The target was Carrier domain-containing protein: MDIKTIETKVADMIEGIILTKVDPDTLLIDSGLVDSLAAVDLALAVEREFGCKIPPTEIDVHLESVHTLAAFIAENGRA

The starting antibody Fv, numbered sequentially along each chain: VH: QVQLVQSGAEVKKPGASVKVSCKAFGYNFTKGTLHWVRQAPGQGLEWVGWIRKSSGDTNYAQKFQGRVTMTRDTSISTAYMELSRLRSDDTAVYYCARRLFDDRPRVIWGQGTMVTVSS VL: DIQMTQSPSSVSASVGDRVTIACRASESIGILLNWYQQRPGKAPQLLIYAASNLGSGVPSRFSGSGSGTDFTLTINSLQPEDFATYYCQQLYKRTWTFGGGTKLEIK

A model of the two together, with the target as the first chain:
Amino acid sequence: MDIKTIETKVADMIEGIILTKVDPDTLLIDSGLVDSLAAVDLALAVEREFGCKIPPTEIDVHLESVHTLAAFIAENGRA
Amino acid sequence: QVQLVQSGAEVKKPGASVKVSCKAFGYNFTKGTLHWVRQAPGQGLEWVGWIRKSSGDTNYAQKFQGRVTMTRDTSISTAYMELSRLRSDDTAVYYCARRLFDDRPRVIWGQGTMVTVSS
Amino acid sequence: DIQMTQSPSSVSASVGDRVTIACRASESIGILLNWYQQRPGKAPQLLIYAASNLGSGVPSRFSGSGSGTDFTLTINSLQPEDFATYYCQQLYKRTWTFGGGTKLEIK
């Protein structure tokens, strides 16, 4: 699965949780858009959709932006 | 308790550089992004840039591209903003700021550092 | 960079009044807008995040609304401590921008 397809799927997933569209470079954590509950929901959705676990101590690192999360998924997810 | 403490006021001549420090207390320094914001006397807020403390990655407002450098030293929980080729319109209070994730989001600001550029 | 236009630049009002401050983005930013309050001689403080959510410790007389390009901050029943300057800020793009500020003066 190419990076652009992953980004599209991630953006849709995020919109479903926070109910607004974001830019691929939006700082999701720093903006307040993704709080601790949304971060957990997103991490669980990533595991379900892509088969990769986000280490609990690294959630804020990988959920920084759509770009950041998609890169993590591309490196660690199922094809 | 989270606190950001900045270095003291600076007086500089045009053409010089200034390096402002921001030391963090009471949280894991390596998490999140630190923002720098300035405010000229009697003027509004102006975002200068951010640094991701874990990696050192930076992003600057286009106005400051090429003149600002943001760094950090994780061993002493301190971030730095250096502004070069100073001119009189760089006179401002410079703030560092960090967002906290509690039960509700809040932003912690440093006390500000006055930088005066005069000939 | 996305430009943020605030209006009015200043407003005078009495204690108990309802005050509305507007902020417009040069392009759609969804709900990615913060409001800050800055009292004279102090650092700014987060008031509203994600267009409509109250920051920590912010009184319920403050409210925010809007999405896309047009946003408002409303203060119901203005109090003497609300004398301050208010700034909006977009957080949608990689580079962040503030509005020019609205100075609220209490008669």

Every structure and binding effect described here was predicted by computation, not measured.

Trial 1 changed light-chain threonine 95 to proline. Thr95, in CDR-L3, had no lasting contact with the target. Where this swap was made, predicted affinity slipped, and the starting design remained the current lead. The complex could not be modelled reliably, but proline may have distorted a loop whose neighbouring residues touched the target.

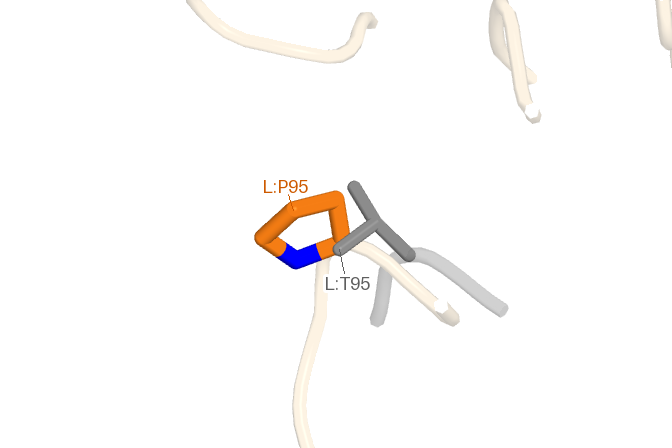
Light-chain threonine 95 to proline, old side chain gray and new orange, with no target residue (blue in other close-ups) near enough to draw. In every panel, a dashed line is a polar contact in that particular model; only those that persist from model to model count as bonds in the text.

Trial 2 changed light-chain tyrosines 49 and 92 to phenylalanine. Framework Tyr49 lay against target Gly32. Tyr92, in CDR-L3, rested on target Val22 and Asp23 and hydrogen-bonded through its backbone to Thr26. With these swaps applied, predicted binding stayed about flat, and neither was kept. Both phenylalanines preserved those contacts, suggesting that the hydroxyls contributed little.

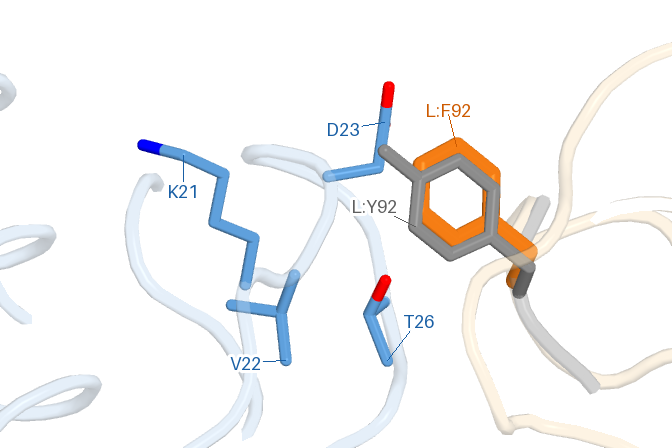
Light-chain tyrosine 92 to phenylalanine, with target Lys21, Val22, Asp23 and Thr26.

Trial 3 combined heavy-chain lysine 31 to arginine with light-chain tyrosine 92 to lysine. Lys31, in CDR-H1, only grazed target Thr57 and Asp60, while Tyr92 covered target Val22 and Asp23. The pair probably impaired binding, as computed, and was dropped. No dependable structure emerged, so contacts could not explain the loss.

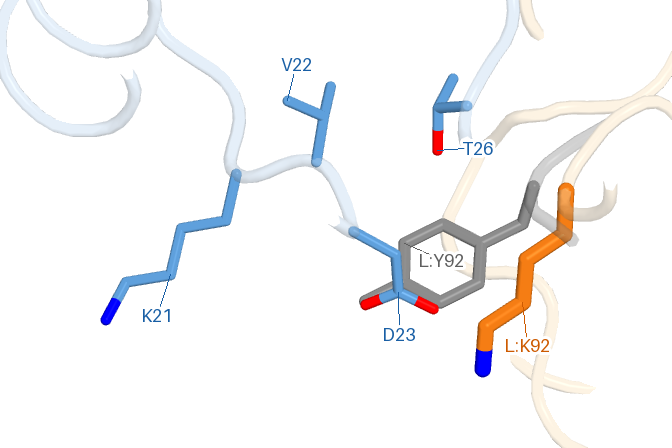
Light-chain tyrosine 92 to lysine, with target Lys21, Val22, Asp23 and Thr26.

Trial 4 changed light-chain glycine 30 to glutamate and leucine 32 to valine, both in CDR-L1. Gly30 brushed target Thr20, and Leu32 touched target Thr26 and Leu33. Swapping in both left a far stronger predicted binder, which became the current lead. Glu30 reached target Lys21, while Val32 kept only Leu33. An acid beside that lysine may have helped, as may a less crowded fit, but neither swap was tested alone.

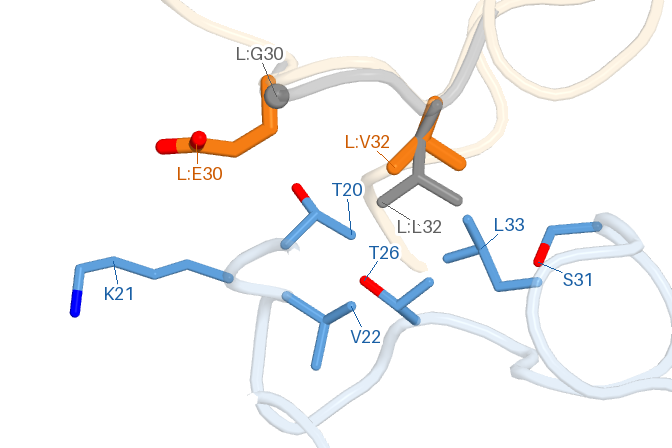
Light-chain glycine 30 to glutamate and leucine 32 to valine, with target Thr20, Lys21, Thr26 and Leu33.

Trial 5 paired heavy-chain arginine 52 to leucine with light-chain isoleucine 31 to proline. Arg52, in CDR-H2, formed a salt bridge with target Glu64, and Ile31 sat against target Thr20 and Leu33. Given these swaps, the antibody was expected to bind far worse, and both were discarded. Its placement on the target was uncertain. Removing the charge or constraining CDR-L1 could each have been responsible.

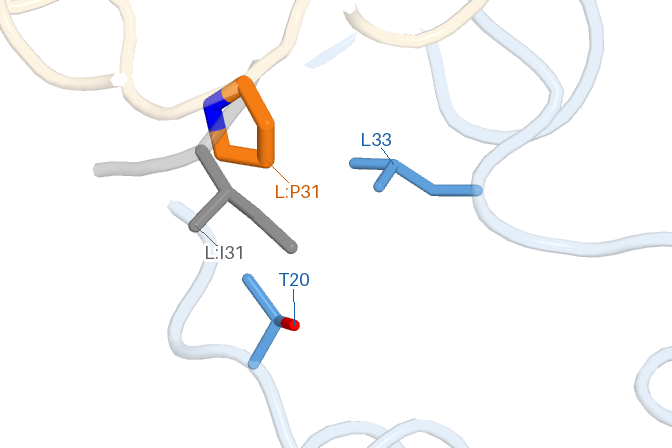
Light-chain isoleucine 31 to proline, with target Thr20 and Leu33.

Trial 6 changed heavy-chain aspartate 102 and light-chain tyrosine 49 to glutamine. Asp102, in CDR-H3, made no persistent target contact, and Tyr49 touched target Gly32. Where these swaps were made, modelled affinity fell, so the current lead stood. Gln102 stayed unengaged, while Gln49 met target Ser31 and Gly32. The contacts did not explain the decline.

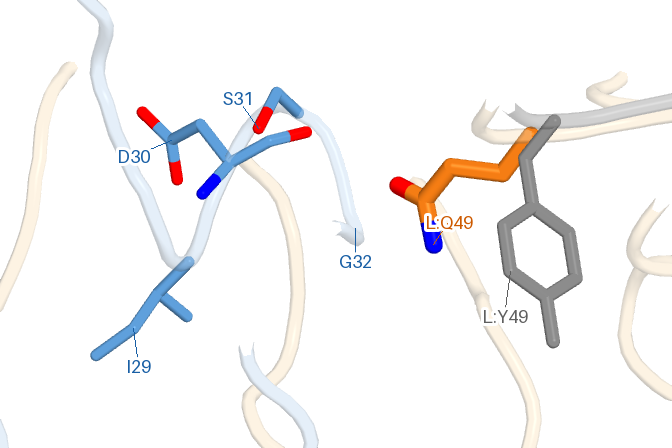
Light-chain tyrosine 49 to glutamine, with target Ile29, Asp30, Ser31 and Gly32.

Trial 7 changed light-chain arginine 94 to lysine in CDR-L3, where Arg94 lay against target Asp25. With this swap applied, predicted binding went up, and the variant became the current lead. Lys94 kept the same partner and the same charge. Its smaller tip perhaps fitted better beside the acid, though the contacts showed no difference.

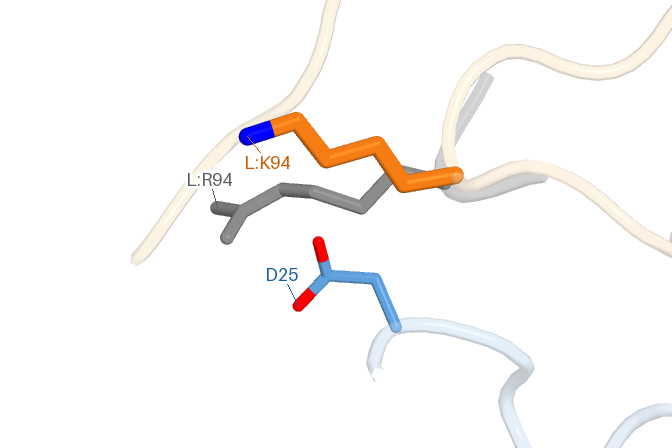
Light-chain arginine 94 to lysine, with target Asp25.

Trial 8 changed light-chain tyrosine 92 to asparagine, replacing the ring over target Val22 and Asp23. By the prediction, this probably impaired binding severely, and it was not kept. Asn92 retained the backbone bond and added hydrogen bonds to target Asp23 and Thr26, but the ring's packing was gone. Distant contacts also lapsed, including a salt bridge from heavy-chain Lys31 to target Asp60. Polar bonds, which compete with water, apparently could not replace the aromatic surface.

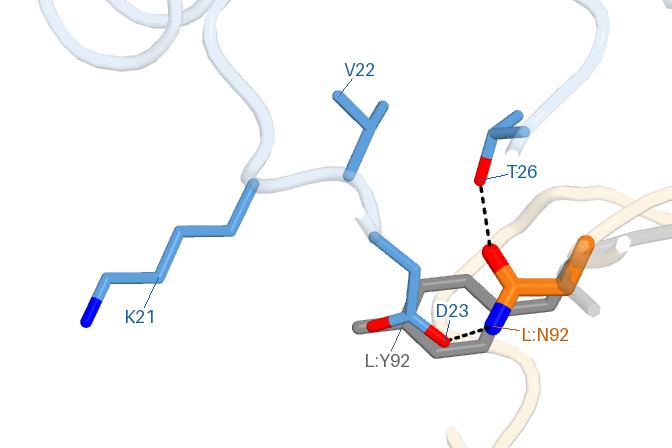
Light-chain tyrosine 92 to asparagine, with target Lys21, Val22, Asp23 and Thr26.

Trial 9 changed heavy-chain phenylalanine 101 to aspartate. In the current lead, this CDR-H3 ring spanned target Ile29, Asp35, Ser36 and Asp60. Swapping in aspartate left a weaker predicted binder, which was set aside. Asp101 only skimmed target Ile29 and Ser36. The likely costs were lost packing and a negative charge near two target acids.

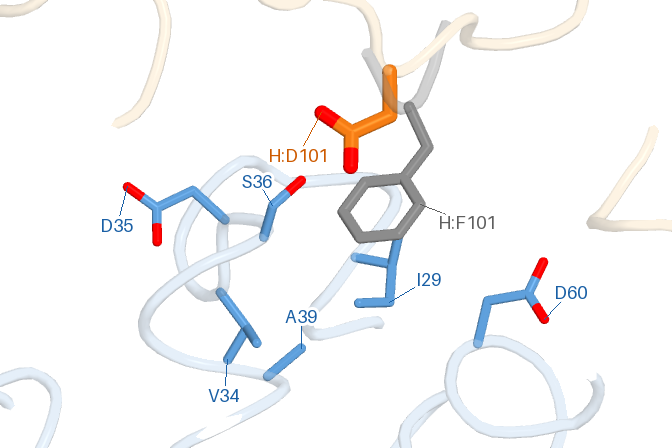
Heavy-chain phenylalanine 101 to aspartate, with target Ile29, Asp35, Ser36 and Asp60.

Trial 10 changed heavy-chain threonine 33 and light-chain leucine 91 to valine. Thr33, in CDR-H1, touched target Leu27 and hydrogen-bonded to Asp30, while Leu91, in CDR-L3, met target Ser31. Given both swaps, the antibody was predicted to bind worse, and neither was retained. The valines kept the packing partners, but the hydrogen bond disappeared. Reduced polarity at 33 or shorter reach at 91 may have mattered.

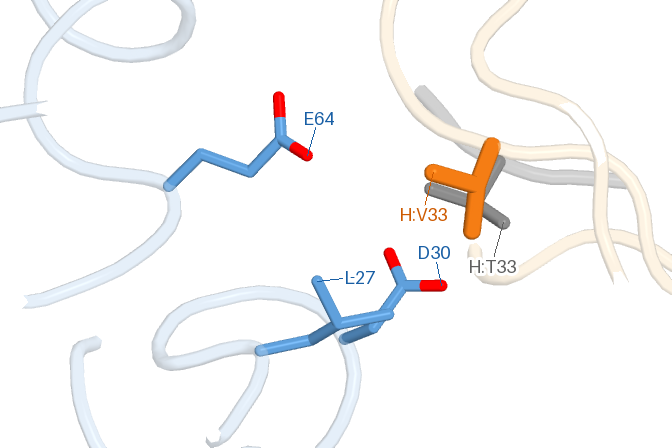
Heavy-chain threonine 33 to valine, with target Leu27, Asp30 and Glu64.

Trial 11 combined heavy-chain lysine 31 to tyrosine with light-chain tyrosine 92 to alanine. Lys31 by now bonded to the backbone of target Thr57 and paired with Asp60, while Tyr92 still covered target Val22 and Asp23. Where these swaps were made, computed affinity dropped steeply, and the current lead stood. Tyr31 hardly reached the lysine's partners, and Ala92 only grazed target Thr26. Losses at either site could have contributed.

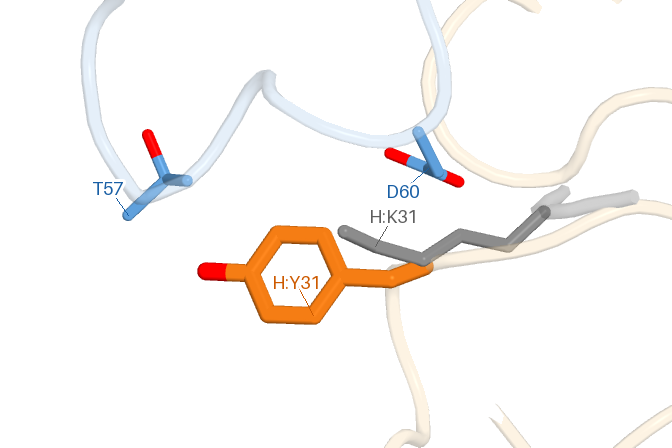
Heavy-chain lysine 31 to tyrosine, with target Thr57 and Asp60.

Trial 12 changed heavy-chain phenylalanine 101 to leucine and light-chain isoleucine 31 to histidine. Phe101 contacted target Ile29, Asp35, Ser36 and Asp60, and Ile31 contacted target Thr20 and Leu33. With both applied, predicted binding went down sharply, and the pair was dropped. Leu101 reached only Ile29 and Asp35, while His31 kept both partners and added a hydrogen bond to Thr20. Less coverage at 101, or a polar ring beside target Leu33, may have outweighed that bond.

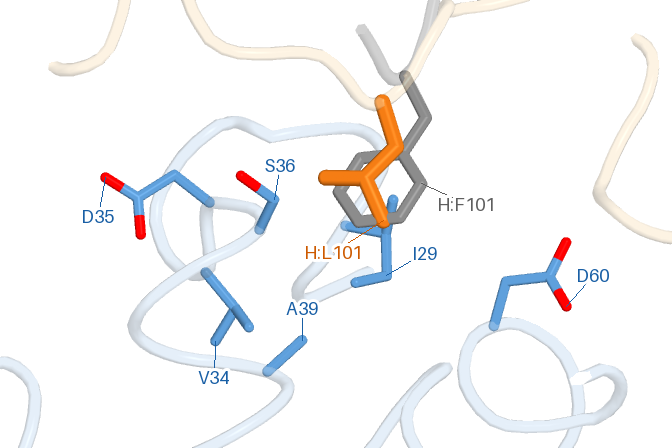
Heavy-chain phenylalanine 101 to leucine, with target Ile29, Asp35, Ser36 and Asp60.

Trial 13 changed heavy-chain threonine 33 to histidine, at the position touching target Leu27 and bonded to Asp30. As modelled, the swap probably improved binding, and it joined the current lead. His33 gave up the hydrogen bond but lay against both target Leu27 and Glu64, while light-chain Trp96 lost contact with Leu27. The larger ring plausibly filled the space better, and the threonine's bond appeared dispensable.

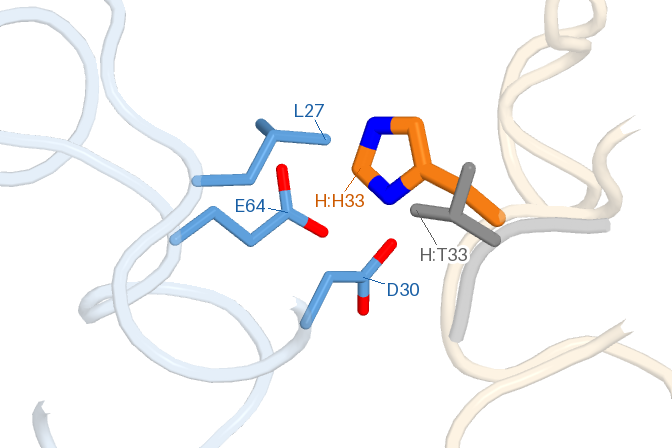
Heavy-chain threonine 33 to histidine, with target Leu27, Asp30 and Glu64.

Trial 14 paired heavy-chain arginine 99 to methionine with light-chain tyrosine 92 to arginine. Arg99, in CDR-H3, pressed against target Asp30 and bonded to its backbone, and Tyr92 rested on target Val22 and Asp23. Given these swaps, the antibody was expected to bind worse, so neither was kept. Met99 still touched Asp30 without the bond, and Arg92 traded ring packing for a salt bridge to Asp23. The bridge seemingly did not repay the combined losses.

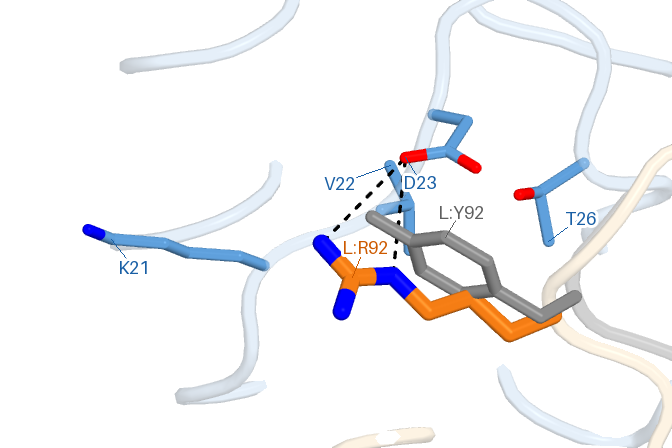
Light-chain tyrosine 92 to arginine, with target Lys21, Val22, Asp23 and Thr26.

Trial 15 changed heavy-chain phenylalanine 101 to arginine and light-chain tyrosine 92 to phenylalanine. Phe101 spanned target Ile29, Asp35, Ser36 and Asp60, and Tyr92 covered target Val22 and Asp23. Where both swaps were made, predicted affinity slipped, leaving the current lead unchanged. Arg101 kept Ile29, bonded to the Asp35 backbone and formed a salt bridge with Asp60, while heavy-chain Lys31 lost its bonds to target Thr57 and Asp60. Phe92 kept its contacts and had been tolerated earlier, so competition between Arg101 and Lys31 seemed the likelier cause.

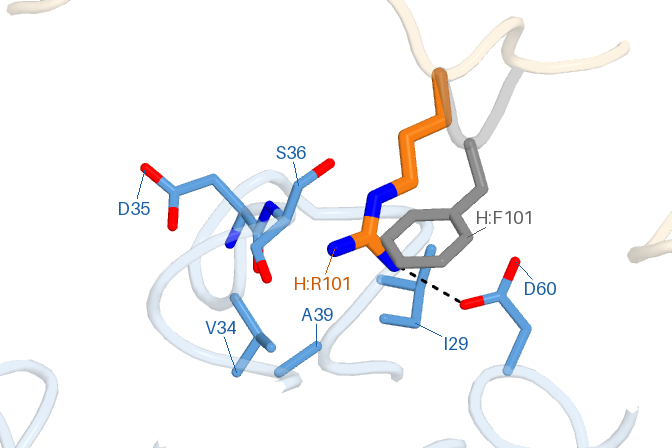
Heavy-chain phenylalanine 101 to arginine, with target Ile29, Asp35, Ser36 and Asp60.

Trial 16 changed light-chain tyrosine 92 to serine, again replacing the ring on target Val22 and Asp23. With this swap applied, computed binding went down, and it was discarded. Ser92 held only the backbone bond to target Thr26, probably being too small to cover the patch.

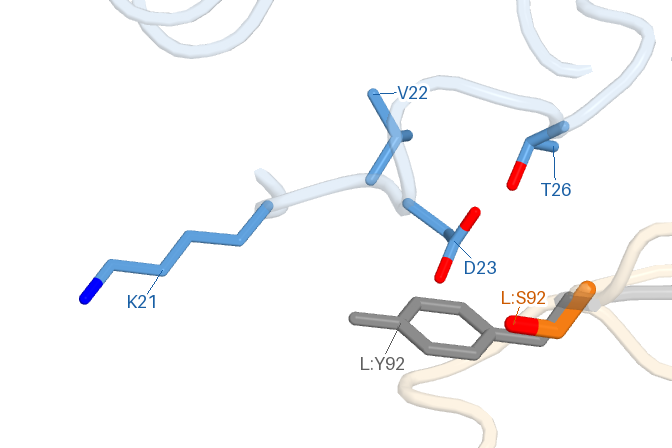
Light-chain tyrosine 92 to serine, with target Lys21, Val22, Asp23 and Thr26.

The best design overall came from trial 13 and carried light-chain Glu30, Val32 and Lys94 with heavy-chain His33. It was predicted to bind far better than the start, through a confidently modelled interface: VH: QVQLVQSGAEVKKPGASVKVSCKAFGYNFTKGHLHWVRQAPGQGLEWVGWIRKSSGDTNYAQKFQGRVTMTRDTSISTAYMELSRLRSDDTAVYYCARRLFDDRPRVIWGQGTMVTVSS VL: DIQMTQSPSSVSASVGDRVTIACRASESIEIVLNWYQQRPGKAPQLLIYAASNLGSGVPSRFSGSGSGTDFTLTINSLQPEDFATYYCQQLYKKTWTFGGGTKLEIK

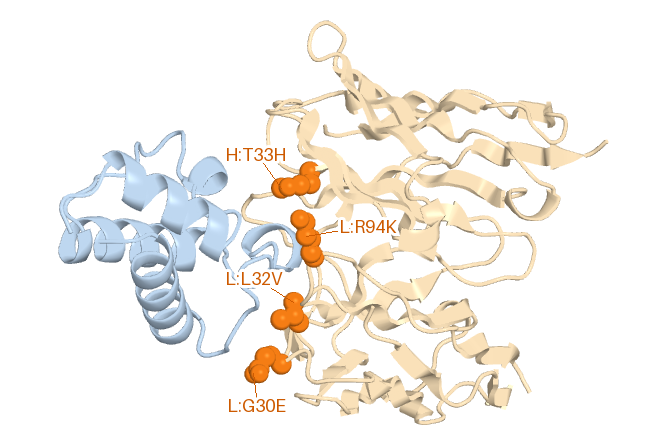
The final complex, target pale blue and binder pale orange, with side chains that differ from the start as orange spheres.

The predictions favored aromatic rings at light-chain 92, over target Val22 and Asp23, and at heavy-chain 101, over target Ile29. They also favored positive charges facing the target's acids: heavy-chain Lys31 and Arg52 at Asp60 and Glu64, and light-chain Lys93 and Lys94 at Asp23 and Asp25. Histidine suited heavy-chain 33, sharing target Leu27 with heavy-chain Trp50, while heavy-chain His35 and Arg99 bonded to target Asp30. On the light chain, Glu30 near target Lys21 and a compact Val32 were favored as a pair, flanking a hydrophobic Ile31. The predictions argued against trading either aromatic ring for a small, polar or charged side chain, even one offering new bonds, and, less certainly, against prolines in the light-chain loops.